Researcher: The target is a cupin domain-containing protein from Pseudomonadota, possibly a single domain of it: MALQHAQSGEIIRPLSAEPQAELRSQALVSTPSLEIMRLVLKAGHVVPSHAVAGPITIHCLQGVIEVQAEGRWQRLHNNELMYLAENAEHALQVIADTVTLVTIQRLPRGF

The starting minibinder is: GTFYYEKVDAEVTKEADGIYTVKVTVTDYDGNVYEKEDEYDADDDMGFVMFQFEDENGNRDSVFIAEDFIFDHAAKAR

Computed backbone of the complex, before any changes:
């Protein structure tokens, strides 16, 4: 089954899967300057500390995750969102099965 | 500048049922090329592989390759 990224103007439904498929992690938008990933993770999974060279948002649509940033862990519940600046180190821990959107802005280099 | 790299390419090889080699190539804005590869095991239920890159000045970036991309682009190993 081939999955395709959303084109400009298409509606994304991040909590829906095709009728005969399970909801799973997927790159929903992937362009040179913007990435949107849906993460579908079970409780207990850990994303180790890392940084991204662009600002991001972490938006918990369902479930509970904790994000370590700025020296502390903070919980995100349904429909809560955290913004992180470019190069901010962070880690994630899944507390209850989650569907989470991560948006990454990759700014083009100026001319 | 805000971007560590200009271009990202990924290659996927299926090694066995549920086992994939994912190779990522990044090219920075100065034309430097960085390559890494790692194994993705679908039984881990992580849904992606993360690659961390560091340039000569210590600037870091991360690239995520989602499971759907891995399954969709896998070529059989020789």
């Amino acid at each position: 089954m081939a999955l395709q990224h959303a084109q400009s103007g298409e509606i994304i439904r991040p909590l829906s899967a095709e009728p005969q498929a399970e909801l799973r992690s997927q790159a929903l938008v992937s362009t040179p300057s913007l990435e949107i990933m849906r993460l579908v993770l079970k409780a207990g999974h850990v994303v180790p500390s890392h940084a991204v060279a662009g600002p991001i948002t972490i938006h918990c649509l369902q479930g509970v995750i904790e994000v370590q940033a700025e020296g502390r862990w903070q919980r995100l519940h349904n429909n809560e969102l955290m913004y992180l600046a470019e190069n901010a180190e962070h880690a994630l821990q899944v507390i209850a099965d989650t569907v989470t959107l991560v948006t990454i802005q990759r700014l083009p280099r100026g001319f | 500048g805000t971007f560590y790299y200009e271009k990202v390419d990924a290659e996927v090889t299926k090694e066995a049922d549920g086992i994939y080699t994912v190779k990522v190539t990044v090219t920075d804005y100065d034309g430097n090329v960085y390559e890494k590869e790692d194994e993705y095991d679908a039984d881990d239920d992580m849904g992606f592989v993360m690659f961390q890159f560091e340039d000569e000045n210590g600037n870091r970036d991360s690239v995520f390759i989602a499971e759907d991309f891995i399954f969709d682009h896998a070529a059989k190993a020789r």

All structures and binding effects here are computed estimates that only experiments could confirm.

The first step pairs T2R with F48N. The binder's loop residue T2 rests against target E86, and its strand residue F48 against target L39 and V47. Would the pair be predicted to mature affinity?

Modeller: No, predicted affinity erodes, so the starting design remains the incumbent. R2 hydrogen-bonds to the target backbone at A53 and L107, but N48 only grazes L39, and binder D44 and D45 lose their polar contacts. Putting a small amide against a hydrophobic patch is the likelier cost, though the mutations aren't separated.

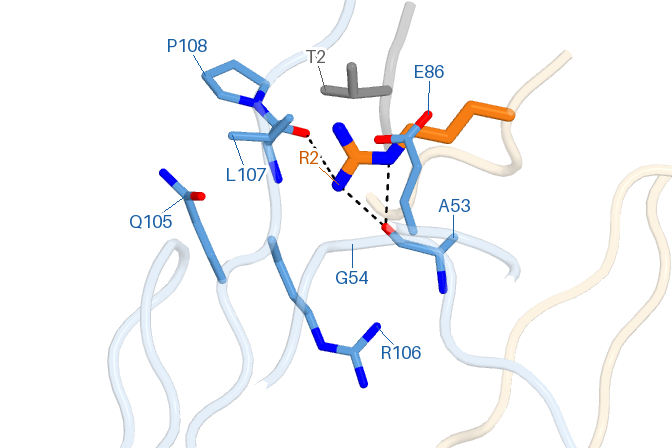
T2R near target A53, E86 and L107, with the old side chain gray, the new one orange and target residues blue. Dashes in these pictures mark polar contacts in a single prediction; the text goes by what most predictions agree on, which may be fewer bonds.

Researcher: Do R60K and I70V weaken the modelled interaction? Binder R60, on a strand, forms a salt bridge with target E89, while I70, in the helix, has no lasting target contact.

Modeller: No, it is essentially unaffected, and the incumbent stays. K60 gives up the bridge and just brushes target A53 and N87, while V70 makes no consistent contact. That bridge may contribute little, as exposed charge pairs often do.

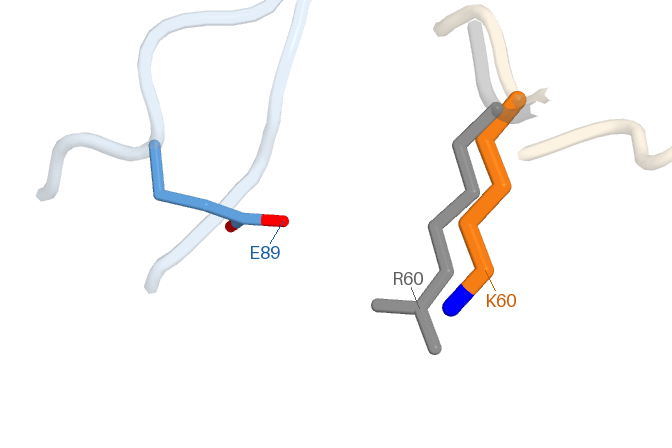
R60K beside target E89.

Researcher: Binder F64, on the same strand as R60, lies against target M37 and H50. Would you keep an F64N variant or drop it?

Modeller: Drop it; predicted binding suffers. N64 still meets M37 but loses H50, and the binder's loop at D44 and D45 loses its polar contacts. An aromatic ring probably covers the methionine and histidine better than a short polar side chain can.

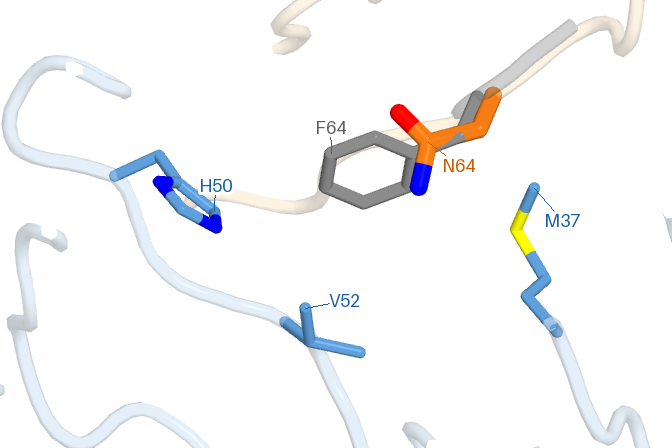
F64N with target M37, H50 and V52.

Researcher: Would T2A with A66S count as affinity-maturing in the predictions? Binder T2 touches target E86, and A66, further along the strand from F64, touches target Q26.

Modeller: No, computed affinity stays flat, and neither is adopted. A2 skims target A53 and N87, and S66 skims A27. Neither original side chain seems to supply much that another small residue would miss.

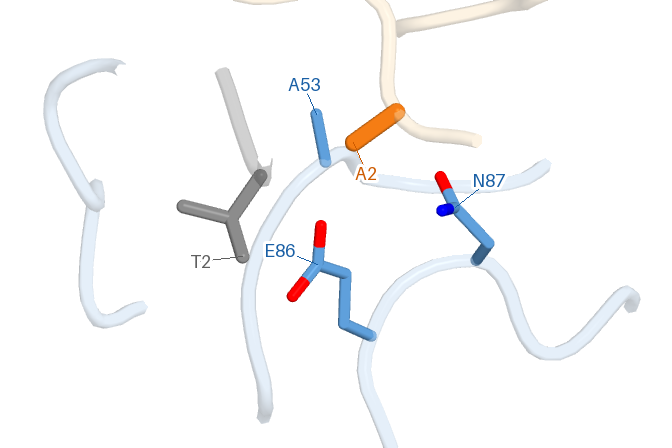
T2A near target A53, E86 and N87.

Researcher: Binder F3, in a loop, lightly touches target A53, and M50, on the strand with F48, sits against target P48 and H50. Do F3I and M50E together weaken the predicted interaction?

Modeller: Yes, severely, and both are discarded. The variant has no reliable placement on the target, so its contacts can't be read. I suspect M50E, since burying a carboxylate against those rings would cost it its water, but F3I could contribute.

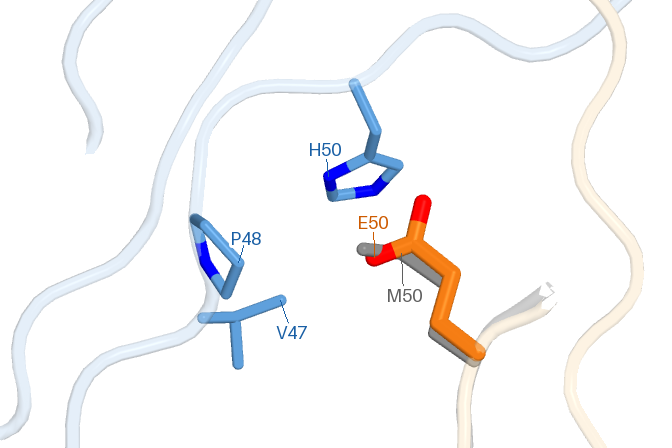
M50E placed on the earlier design's pose, beside target V47, P48 and H50.

Researcher: The binder's loop residue D45 makes a salt bridge to target K42 and a backbone hydrogen bond to target H45. Keep D45E or drop it?

Modeller: Either way; predicted binding doesn't shift, so D45 stays. Glutamate preserves both interactions and also leans on K42. The flexible lysine can presumably accommodate either length of acid.

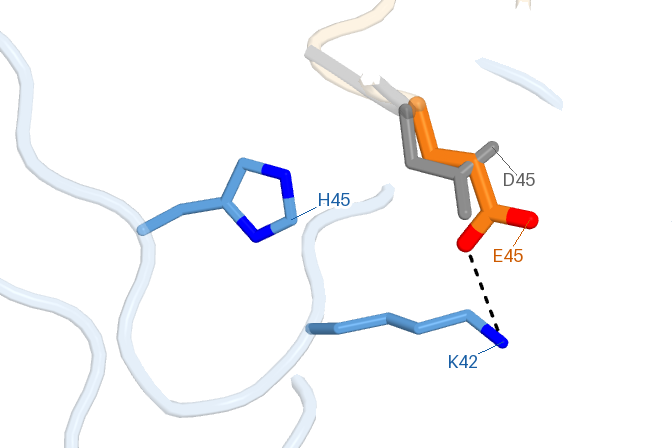
D45E with target K42 and H45.

Researcher: In the same loop, binder M46 lies against target H45 and V47. Would M46G be expected to mature affinity?

Modeller: Yes, predicted affinity matures, and this becomes the incumbent. G46 hardly reaches target L41 and H45, and binder D45 loses its bridge to K42, while binder E67 gains contact with target R24. The contacts alone don't explain the gain. Glycine may let the loop adopt a more comfortable shape or relieve crowding.

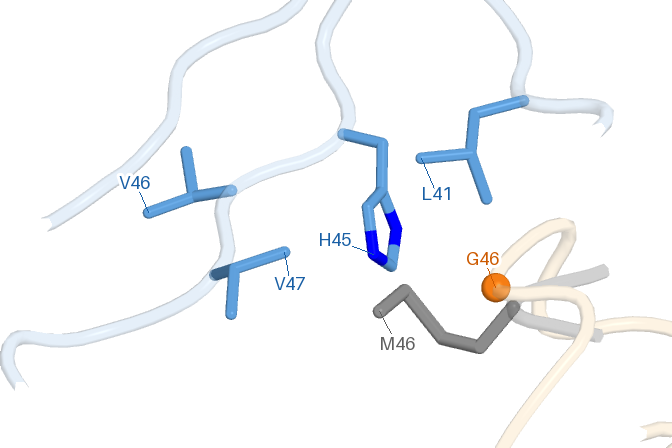
M46G among target L41, H45 and V47.

Researcher: On that background, do Q52P and D72E weaken the computed interaction? The binder's strand residue Q52 brushes target S49 and H50, and its helix residue D72 hydrogen-bonds to target Q4.

Modeller: No, the interaction is essentially unaffected, so the incumbent holds. P52 has no persistent contact, and E72 only grazes target M1. Binder F69 picks up target L3, while binder S62 loses a backbone pairing with target A51. These changes may be minor, or may offset each other.

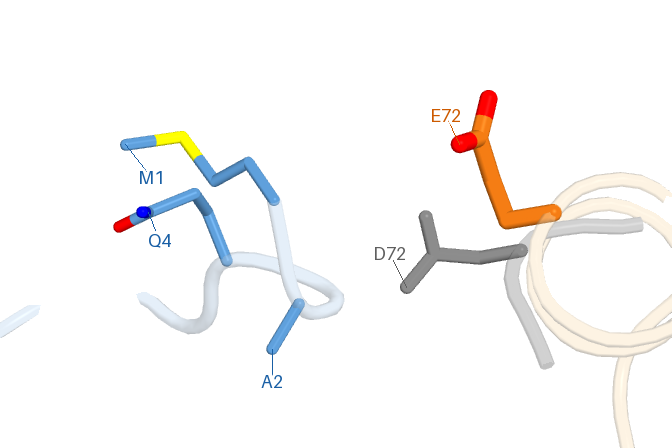
D72E near target M1, A2 and Q4.

Researcher: In the incumbent, binder T2 touches target A53 and hydrogen-bonds to E86 and N87. Would you keep T2A alone?

Modeller: Either way; modelled binding doesn't move, and T2 remains. Alanine stays loosely near the same residues without the hydrogen bonds. Those bonds probably gain little over bonding to water.

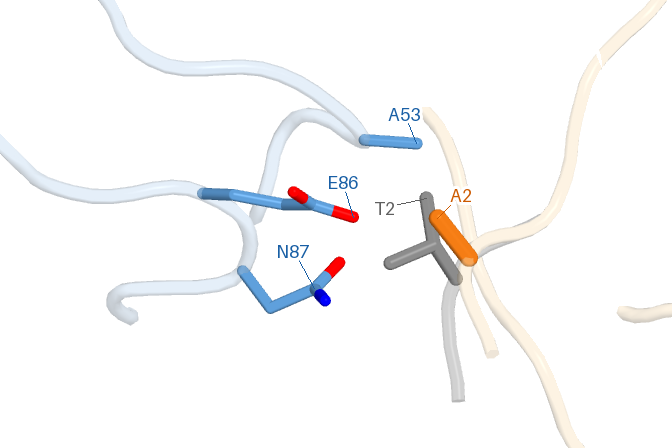
T2A with target A53, E86 and N87.

Researcher: Now A66F with D72E. Binder A66 sits against target S25 and Q26, and D72 bonds to target Q4. Is this predicted to be an affinity-maturing change?

Modeller: Yes, it improves predicted affinity, and both mutations enter the incumbent. F66 spreads across target S25, Q26, A27 and M37, while E72 just skims L3. The backbone of binder G46 also gains a hydrogen bond to target S25. The ring plausibly fills space that alanine leaves empty, though this step can't divide the credit.

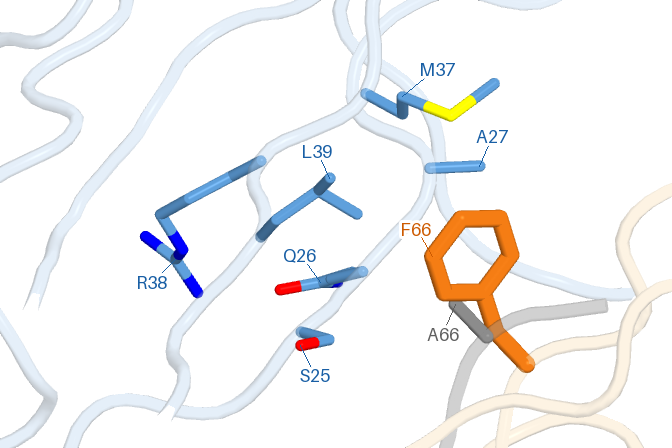
A66F beside target S25, Q26, A27 and M37.

Researcher: Binder T2 now simply rests on target A53. Does T2A weaken the predicted interaction in this setting?

Modeller: No, it is essentially unchanged, and the incumbent keeps threonine. A2 touches target A53 and E86. Again the hydroxyl appears dispensable.

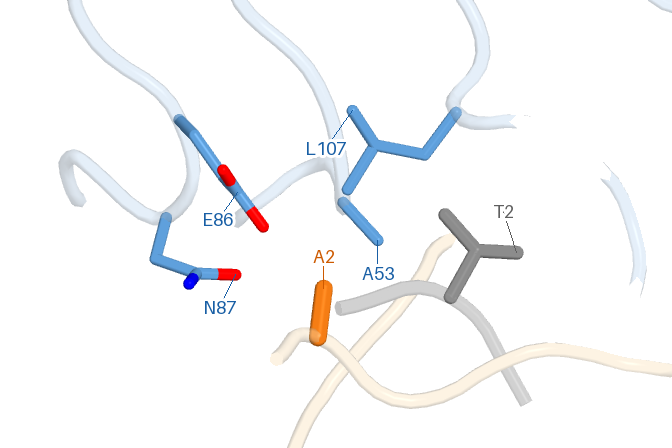
T2A near target A53, E86, N87 and L107.

Researcher: The binder's loop residue Y4 has no regular target contact, while its Q52 hydrogen-bonds to the backbone of target S49 and lies against H50. Keep or drop Y4S with Q52P?

Modeller: Keep it; predicted binding improves, making this the incumbent. S4 lightly touches target P108 and R109, and P52 makes no stable contact. Elsewhere, binder D30 gains a salt bridge to target R109, and binder R60 settles against target A51. Removing the tyrosine may give D30 room, or proline may adjust the backbone, but neither mutation is tested alone.

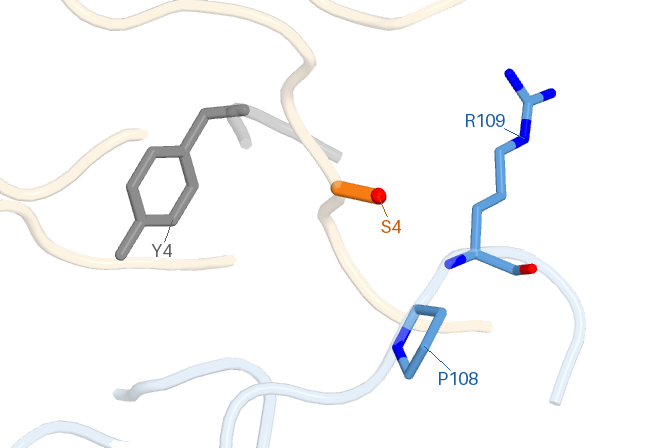
Y4S near target P108 and R109.

Researcher: Binder F3 still only brushes target A53. Would F3L mature affinity, as modelled?

Modeller: No, predicted affinity is flat, so F3 stays. Leucine makes the same glancing contact, suggesting the ring isn't needed. That adds to the suspicion of M50E in the earlier pair, although leucine and isoleucine aren't interchangeable.

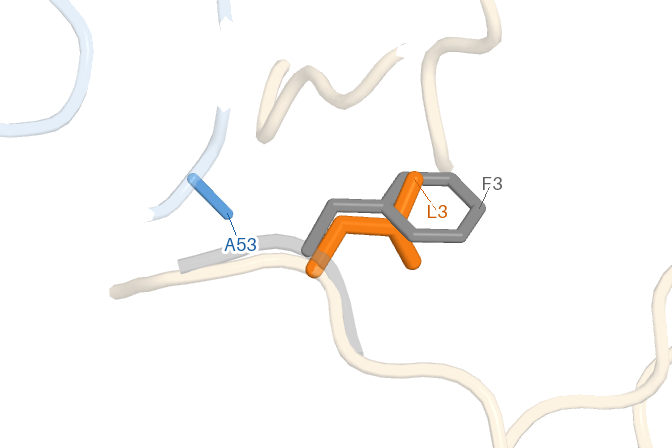
F3L beside target A53.

Researcher: Binder F66 now covers target S25, Q26, A27, M37 and L39. Does F66S weaken the computed interaction?

Modeller: Yes, it weakens it greatly, and F66 is retained. Serine just reaches A27, the binder shifts on the target, and the bridge from binder D30 to target R109 disappears. This single mutation supports the ring as an anchor. The earlier A66S presumably costs little because alanine fills so little of this site to begin with.

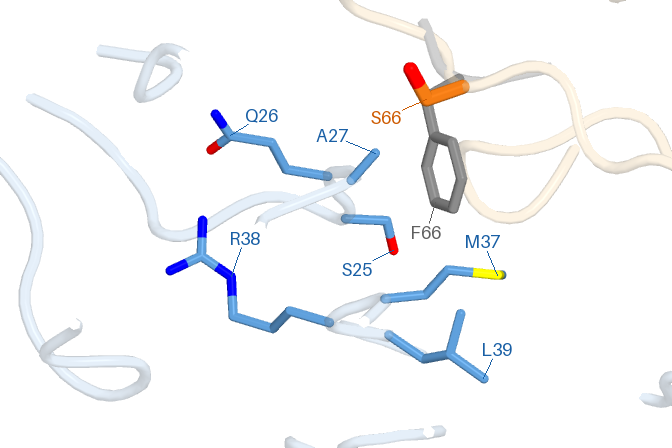
F66S with target S25, Q26, A27, M37 and L39.

Researcher: The binder's strand residue D61 lies against target V52 and A53, hydrogen-bonds to the A53 backbone and forms a salt bridge with R106. Would you keep D61S?

Modeller: Drop it; binding is predicted to suffer. Serine holds the hydrogen bond to A53 but loses the bridge and the close fit. Aspartate probably suits this spot because it can serve both the backbone and the arginine.

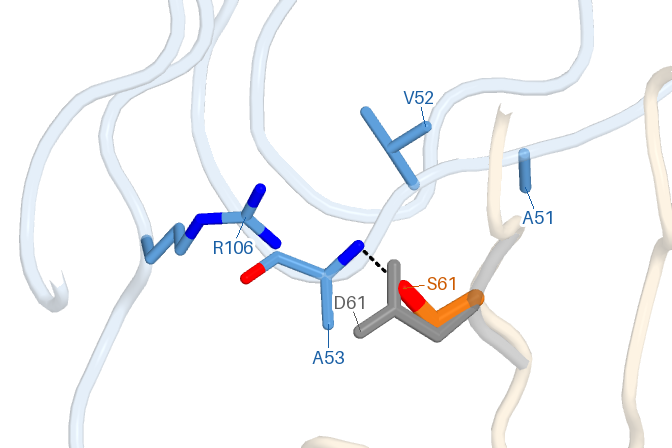
D61S among target A51, V52, A53 and R106.

Researcher: The binder's helix residue E67 forms a salt bridge with target R24. Would E67D be considered affinity-maturing in the predictions?

Modeller: No, it erodes computed affinity, and E67 stays. D67 still bridges to R24, so the contacts don't account for the loss. The shorter acid may reach with poorer geometry, or suit the helix less well.

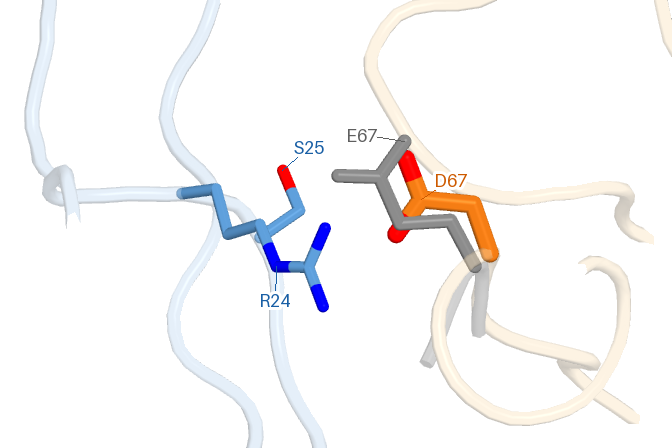
E67D near target R24 and S25.

Researcher: Which design comes out best overall?

Modeller: The one carrying Y4S, M46G, Q52P, A66F and D72E. It is predicted to bind far better than the start, with a confidently modelled interface. Its sequence is: GTFSYEKVDAEVTKEADGIYTVKVTVTDYDGNVYEKEDEYDADDDGGFVMFPFEDENGNRDSVFIFEDFIFEHAAKAR

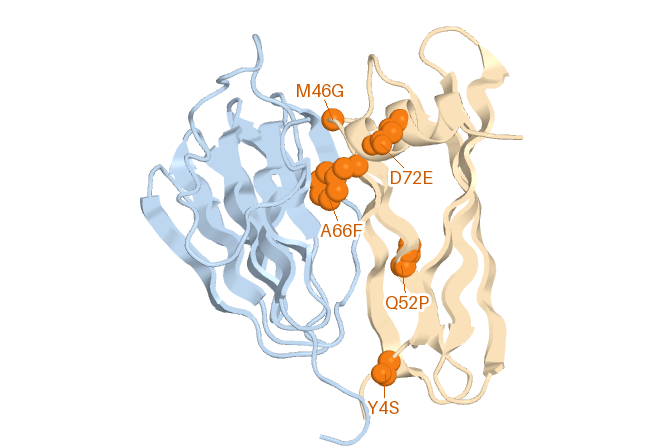
The whole final complex, with the target pale blue, the binder pale orange and side chains that differ from the start as orange spheres.

Researcher: What does this target want from a binder?

Modeller: The predictions favor strands that present large nonpolar side chains to the target's sheet and adjoining loops. The clearest cases are binder F66, over target S25 to A27, M37 and L39, and binder F64, against M37. Binder F48 on target L39, and M50 on target V47, P48 and H50, likely belong to the same core, though each is only changed as part of a pair.

Around that core, they favor acids facing the target's arginines: aspartate at binder 61 for R106, and glutamate rather than aspartate at 67 for R24. Binder D30 with target R109 and binder S62 with the backbone of target A51 also feature, but neither is mutated. Glycine is preferred to methionine at binder 46, while positions 2, 3, 45 and 60 tolerate the modest swaps to alanine, leucine, glutamate and lysine, respectively.

The predictions argue against small polar residues at binder 64 and 66, against removing the charge at 61, and more tentatively against polar or charged side chains at 48 and 50.